Side-chain changes in a nanobody designed against KhpA

The target is the bacterial RNA-binding protein KhpA: MTDPVTVDSPGRAFLQYVLEAIVEDHDVLFVEASTDDLGVLLTVRVSARDMGKLIGKGGQTVRALRTLIRVIGGNVHQRVNLKILEPE

The starting nanobody, numbered sequentially rather than by an antibody scheme, is: QWQLVESGGGLVQAGGSLRLSCTASGFTLSINLMGWYRQTAGNEREWVAFIFRSGVTEYADSVKGRFTISRDNAKNTVYLQMNSLKPEDTAVYYCAAYNFERDIFSWGQGTPVTVSS

A model of the two together, with the target as the first chain:
Amino acid sequence: MTDPVTVDSPGRAFLQYVLEAIVEDHDVLFVEASTDDLGVLLTVRVSARDMGKLIGKGGQTVRALRTLIRVIGGNVHQRVNLKILEPE
Amino acid sequence: QWQLVESGGGLVQAGGSLRLSCTASGFTLSINLMGWYRQTAGNEREWVAFIFRSGVTEYADSVKGRFTISRDNAKNTVYLQMNSLKPEDTAVYYCAAYNFERDIFSWGQGTPVTVSS
Repeated sequence: MTDPVTVDSPGRAFLQYVLEAIVEDHDVLFVEASTDDLGVLLTVRVSARDMGKLIGKGGQTVRALRTLIRVIGGNVHQRVNLKILEPE
Repeated sequence: QWQLVESGGGLVQAGGSLRLSCTASGFTLSINLMGWYRQTAGNEREWVAFIFRSGVTEYADSVKGRFTISRDNAKNTVYLQMNSLKPEDTAVYYCAAYNFERDIFSWGQGTPVTVSS
């Protein structure tokens, strides 16, 4: 009998690392993963003033993040989606 | 995807004011974020101002204190009041709308603003 290996959800650490590098308000930054039959959901909150950094010019940054987490998920045969919360 | 229609652009002298508006249609979904980007000749689009459904706002440093964004959630309409305009504000202004849950991001066709010195 083998113990299961606890593995972080695909894309979560990557997303945390990137967002910590670009946001100013680290105390507000929130990245949480949840998993169900449809796949992994990465939920993100940043401060209002950092929302522009998350979204990027013309949505370029958030689109790139969604693409990369999809690739990361695909390597382990899981769907990974991004959910953005409105700032408080 | 949303159909966004901007209006209010035009020619104005430096120091003047313009009010842009933009209405989103085509879906009944709420819009988490509405906002404005602008593009000058030869450059990429840059964000100008965001407003969330809650009313929270954020502005680019270059426009703080001069521009005011507001929205009417019932009409899916966003406004940009542009005061103390400078020649550097000359650009095509694009409305944007984003629904976070469905990941639907849409652009308008743009409305040109020219600020003459």

Nothing here has been measured; the structures and the effects on binding are all computed predictions.

The first variant makes the change F50K in the binder's CDR2, where F50 rests against G52 in a target helix. Predicted binding is weaker, so the starting design remains the running best. The lysine only grazes target A48 and G52, although binder Y98 gains contact with target V62, and binder F100 with target I55. Glycine leaves the helix backbone exposed, and a flat ring probably covers it better than a flexible, charged chain.

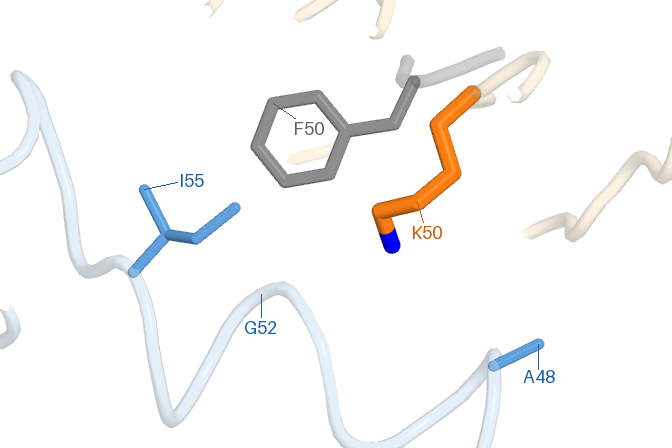
F50K is shown beside target A48, G52 and I55, with the old side chain in gray, the new one in orange and target residues in blue. Only one of the repeated predictions is pictured each time, with dashes for its possible hydrogen bonds; the text counts only contacts that most of the models share.

V56Y/Y98E alters two lightly engaged binder residues: V56 in CDR2 brushes target A48, and Y98 in CDR3 brushes target V62, R66 and I84. The pair is predicted to weaken binding greatly. No reliable complex emerges, so there are no new contacts to read, and this variant alone cannot apportion the loss.

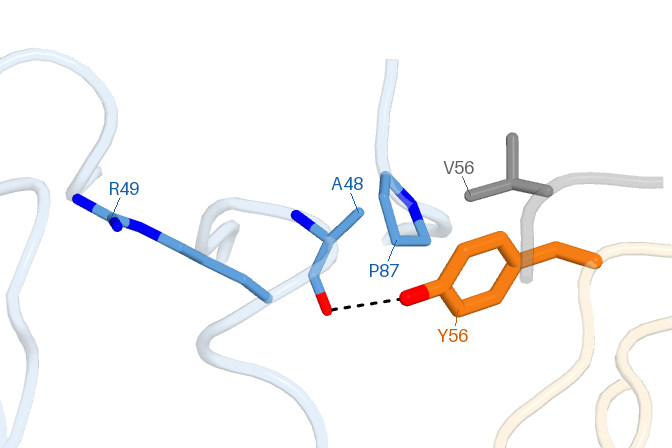
V56Y is shown with target A48, R49 and P87.

Y98E is next made alone, replacing the same tyrosine at the edge of target V62, R66 and I84. Predicted binding is again much weaker, with no dependable placement of the binder, so this change suffices for a large loss. Although target R66 offers a positive charge, the likely problem is the cost of stripping water from a carboxylate beside valine and isoleucine.

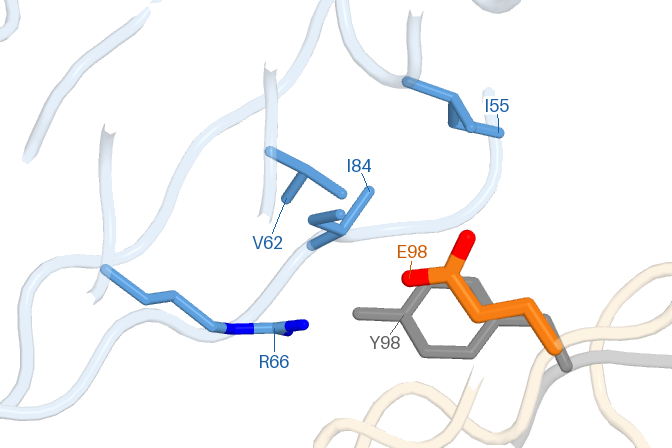
Y98E is shown with target I55, V62, R66 and I84.

F100T/D103S changes two CDR3 residues. Binder F100 lies along target I84, L85 and E86, where a strand runs into a loop, and binder D103 forms a salt bridge with R66 on a target helix. Together the changes are predicted to weaken binding. The bound arrangement becomes uncertain, and the loss of the ring, the charge pair or both could be responsible.

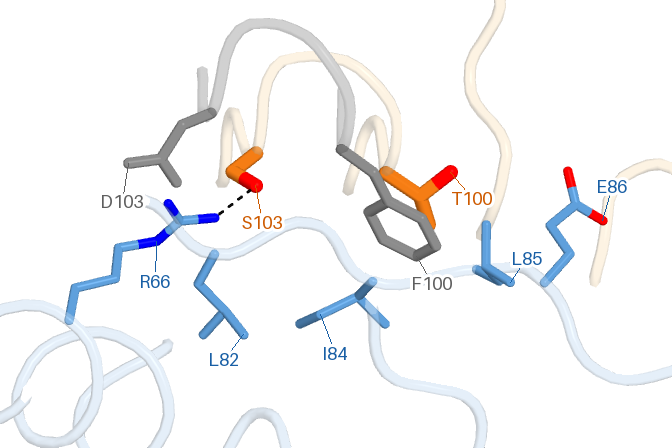
F100T/D103S is shown with target R66, L82, I84, L85 and E86.

V56L/Y98E returns to the binder valine near target A48 and the tyrosine near target V62, R66 and I84. Predicted binding is far weaker than for the running best, and the complex cannot be modelled with confidence. All three variants containing E98 fare similarly, which points to the glutamate and says little about what position 56 prefers.

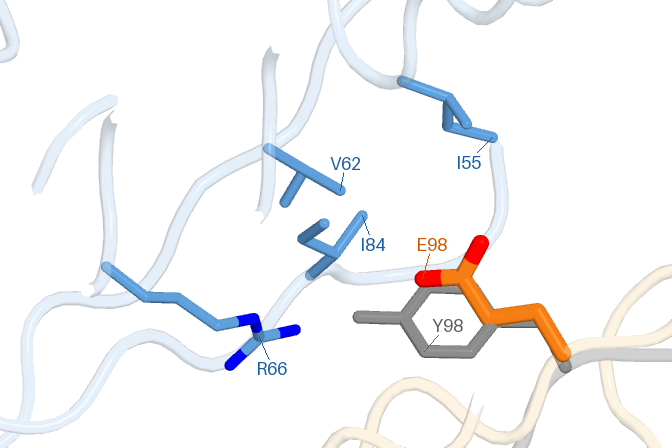
Y98E is drawn among target I55, V62, R66 and I84.

E58Q removes the charge from a CDR2 side chain that leans on the target's helical A48 and R49. Predicted binding is essentially unchanged, and the change is not kept. Glutamine preserves both contacts, suggesting that a negative charge here contributes little despite the neighbouring arginine.

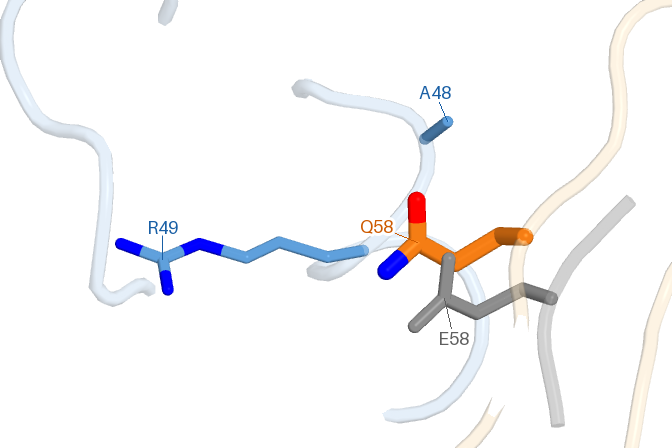
E58Q is shown beside target A48 and R49.

F100I exchanges the binder's ring over target I84, L85 and E86 for a branched aliphatic chain. The change is predicted to weaken binding, and it leaves the binder without a well-defined position on the target. Hydrophobicity alone seems insufficient here; the reach or flat face of phenylalanine probably matters.

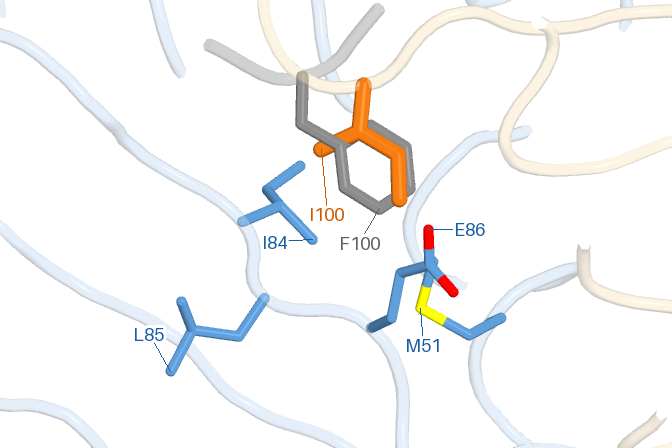
F100I is shown with target M51, I84, L85 and E86.

Y98F removes only the hydroxyl from the binder tyrosine that skims target V62, R66 and I84. Predicted binding is stronger, and this variant becomes the running best. F98 settles against I55 on a target helix. Elsewhere, binder W47 meets target R49 and binder S54 gains hydrogen bonds to target E86, while binder W107 leaves target G58. Phenylalanine outranks tyrosine, which far outranks glutamate, so this patch appears to favor a nonpolar side chain.

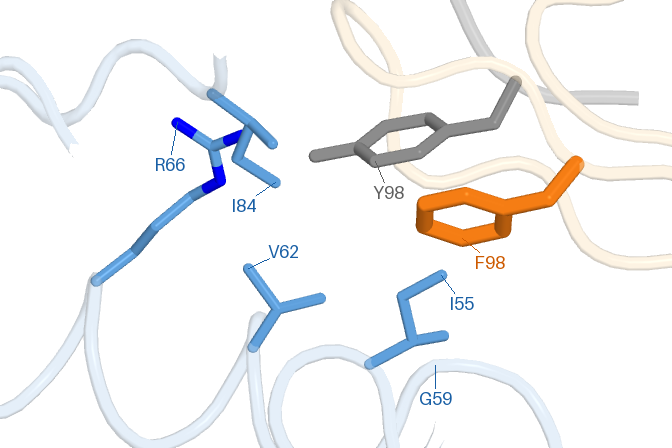
Y98F is shown with target I55, G59, V62, R66 and I84.

On this background, R53S shortens a CDR2 arginine that forms a salt bridge with target E86 in the starting design but hardly reaches it in the running best. The change is predicted to strengthen binding and is carried forward with Y98F. The serine makes a hydrogen bond to target E86. A short donor plausibly meets that carboxylate at less cost in lost motion than a long, loosely engaged arginine.

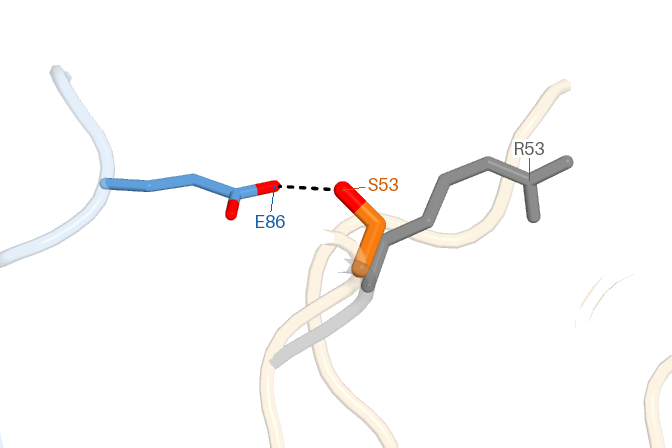
R53S is shown beside target E86.

F52L/F105V replaces two binder rings. F52 in CDR2 spans target A48, M51, E86 and P87, while F105 in CDR3 covers target I55 and G58. Predicted binding is much weaker, and no trustworthy bound structure results. Both replacements shrink the nonpolar surface on offer, but their effects cannot be separated here.

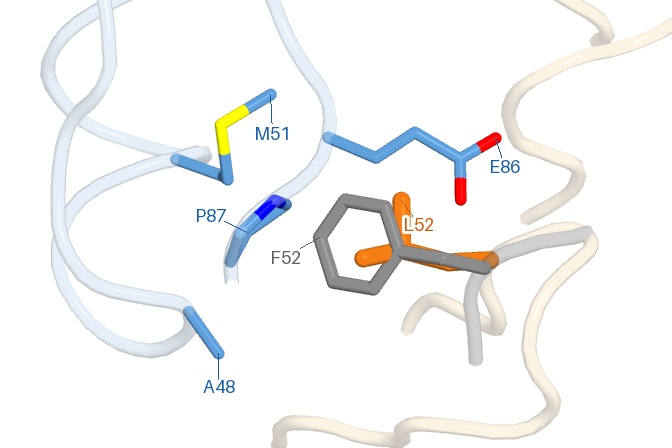
F52L is shown with target A48, M51, E86 and P87.

F52I alters only the binder ring that touches target A48, M51, E86 and P87. This single change is predicted to weaken binding sharply, again leaving the docking unresolved. Phenylalanine links a target helix to the loop at the end of the chain, a gap that isoleucine probably cannot fill. The same reasoning would fit leucine in the preceding pair.

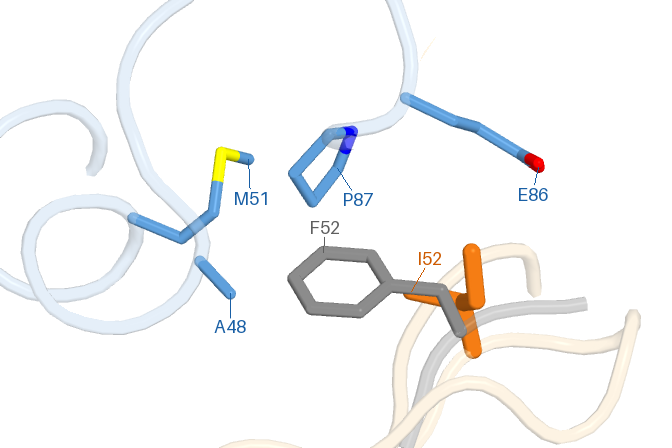
F52I is drawn among target A48, M51, E86 and P87.

F100V revisits a binder residue that now contacts target M51, I84 and E86 and makes a backbone hydrogen bond to target R66. Predicted binding is far weaker, with no reliable geometry to inspect. Threonine, isoleucine and valine are all smaller than phenylalanine and branch next to the backbone. Each appears here in a losing variant, consistent with a need for the ring's size or shape.

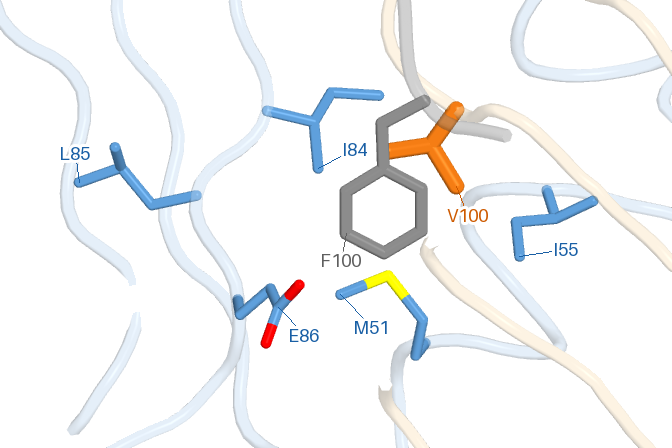
F100V is shown with target M51, I55, I84, L85 and E86.

E58S/F105I changes the binder glutamate beside target A48 and R49 and the ring over target I55 and G58. The combination is predicted to weaken binding greatly. Binder S58 hydrogen-bonds to the backbone of target A48 and R49, while binder I105 touches target G59 in place of the ring's partners. Binder D103 loses its hold on target V62 and R63, and binder S54 loses a hydrogen bond to target E86. New framework contacts with target K57 and G58 evidently do not compensate. The binder may be seated differently, though neither change can be singled out as the cause.

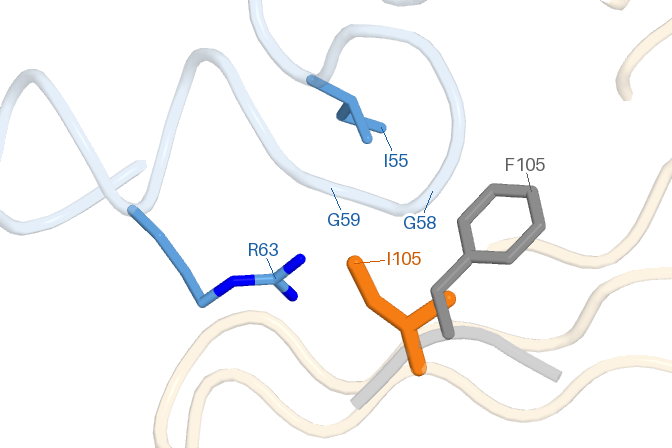
F105I is shown with target I55, G58, G59 and R63.

In L33M/E101I, the original CDR1 leucine sits against target M51, and the CDR3 glutamate makes only glancing contact with target R66. Predicted binding is weaker, so neither change is kept. Binder M33 contacts target I55 instead, binder I101 remains marginal, and binder F50 also loses target M51. Poorer coverage of that methionine may outweigh a new salt bridge from binder E44 to target K57 and a contact from binder F98 to target V62.

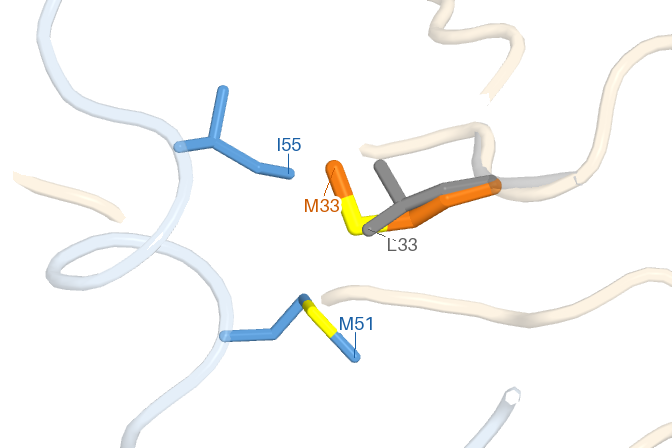
L33M is shown beside target M51 and I55.

S54N/E58A changes two CDR2 residues: S54, which hydrogen-bonds to target E86, and E58, which lies against target A48 and R49. The pair is predicted to strengthen binding and joins R53S and Y98F in the running best. Binder N54 retains the hydrogen bonds, fits against target E86 and adds a hydrogen bond to the backbone of target P87, while the alanine keeps both of the glutamate's partners. Binder V56 gains target P87, binder F100 gains target L85 and binder E44 forms a salt bridge with target K57, although binder F52 loses target E86. The longer reach of asparagine is a plausible explanation, but neither change is tested alone.

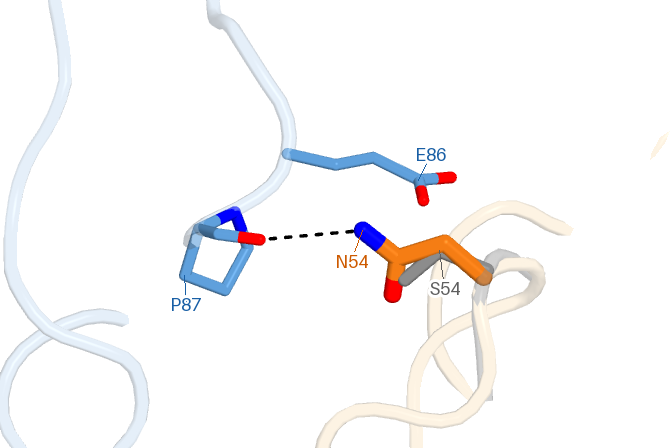
S54N is shown beside target E86 and P87.

N32D/A58S alters a CDR1 asparagine that hydrogen-bonds to target E86, along with the new alanine beside target A48 and R49. Predicted binding is weaker. Binder D32 places a negative charge near target E86, and binder S58 keeps the alanine's contacts while adding a hydrogen bond to the backbone of target R49. Binder S53 gains a backbone hydrogen bond to target E86, and binder F100 loses target L85. Either charge repulsion or the more polar residue at position 58 could account for the result.

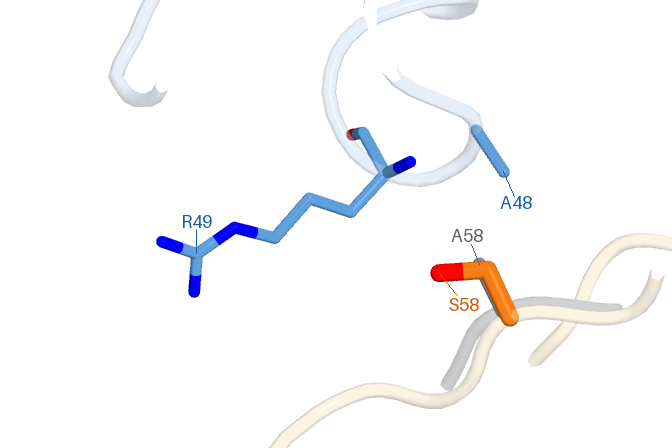
A58S is shown beside target A48 and R49.

N32D alone replaces the binder amide bonded to target E86 and leaves A58 in place. Predicted binding is about the same, and the running best stands. The like charges still sit close together, and binder S53 and F100 shift their contacts as before, so the added backbone bond may offset the repulsion. By inference, A58S accounts for the preceding loss, at least alongside D32. Its hydrogen bond may not repay the cost of taking a hydroxyl out of water.

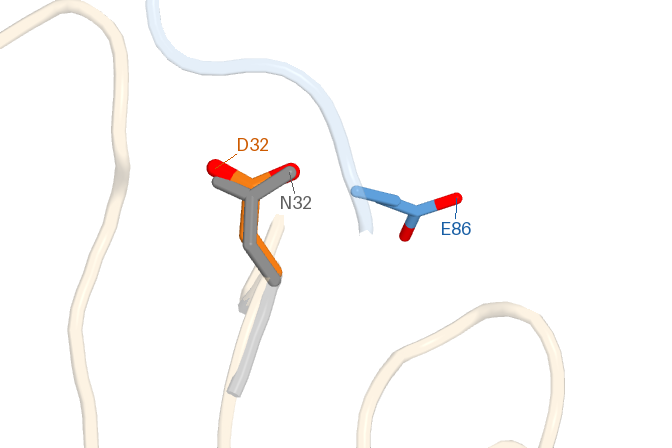
N32D is shown beside target E86.

The best design overall carries R53S/S54N/E58A/Y98F, with a confidently modelled interface and far stronger predicted binding than the start. Its sequence is: QWQLVESGGGLVQAGGSLRLSCTASGFTLSINLMGWYRQTAGNEREWVAFIFSNGVTAYADSVKGRFTISRDNAKNTVYLQMNSLKPEDTAVYYCAAFNFERDIFSWGQGTPVTVSS

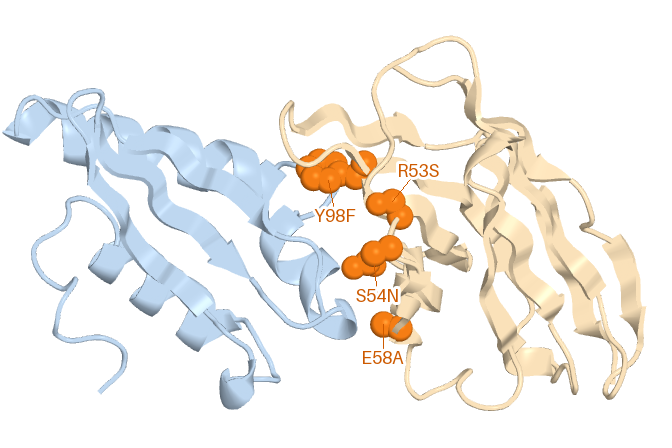
The final complex is shown with the target in pale blue, the binder in pale orange and the side chains that differ from the start as orange spheres.

Against KhpA, the predictions favor an aromatic core with short polar side chains beside it. Binder F50 and F52 cover the target helix around M51 and G52, binder F98 and F105 meet target I55, and binder F100 lies along the target strand at I84 and L85. Single changes support phenylalanine at binder positions 50, 52, 98 and 100, whereas the evidence at 105 comes only from pairs. Around target E86, neutral hydrogen-bond donors at binder positions 53 and 54 suit the modelled interface, and position 32 accepts asparagine or aspartate. The best design also retains binder L33 against target M51 and the salt bridge from binder D103 to target R66, though neither is tested in isolation.

The predictions disfavor lysine at binder position 50, glutamate at 98 and smaller branched side chains at 52 and 100. Position 58 appears to need no charge and accommodates alanine, but serine there is probably best avoided. On this surface, an extra hydrogen bond or salt bridge does not by itself ensure stronger predicted binding, and keeping the aromatic contacts intact is the more consistent guide.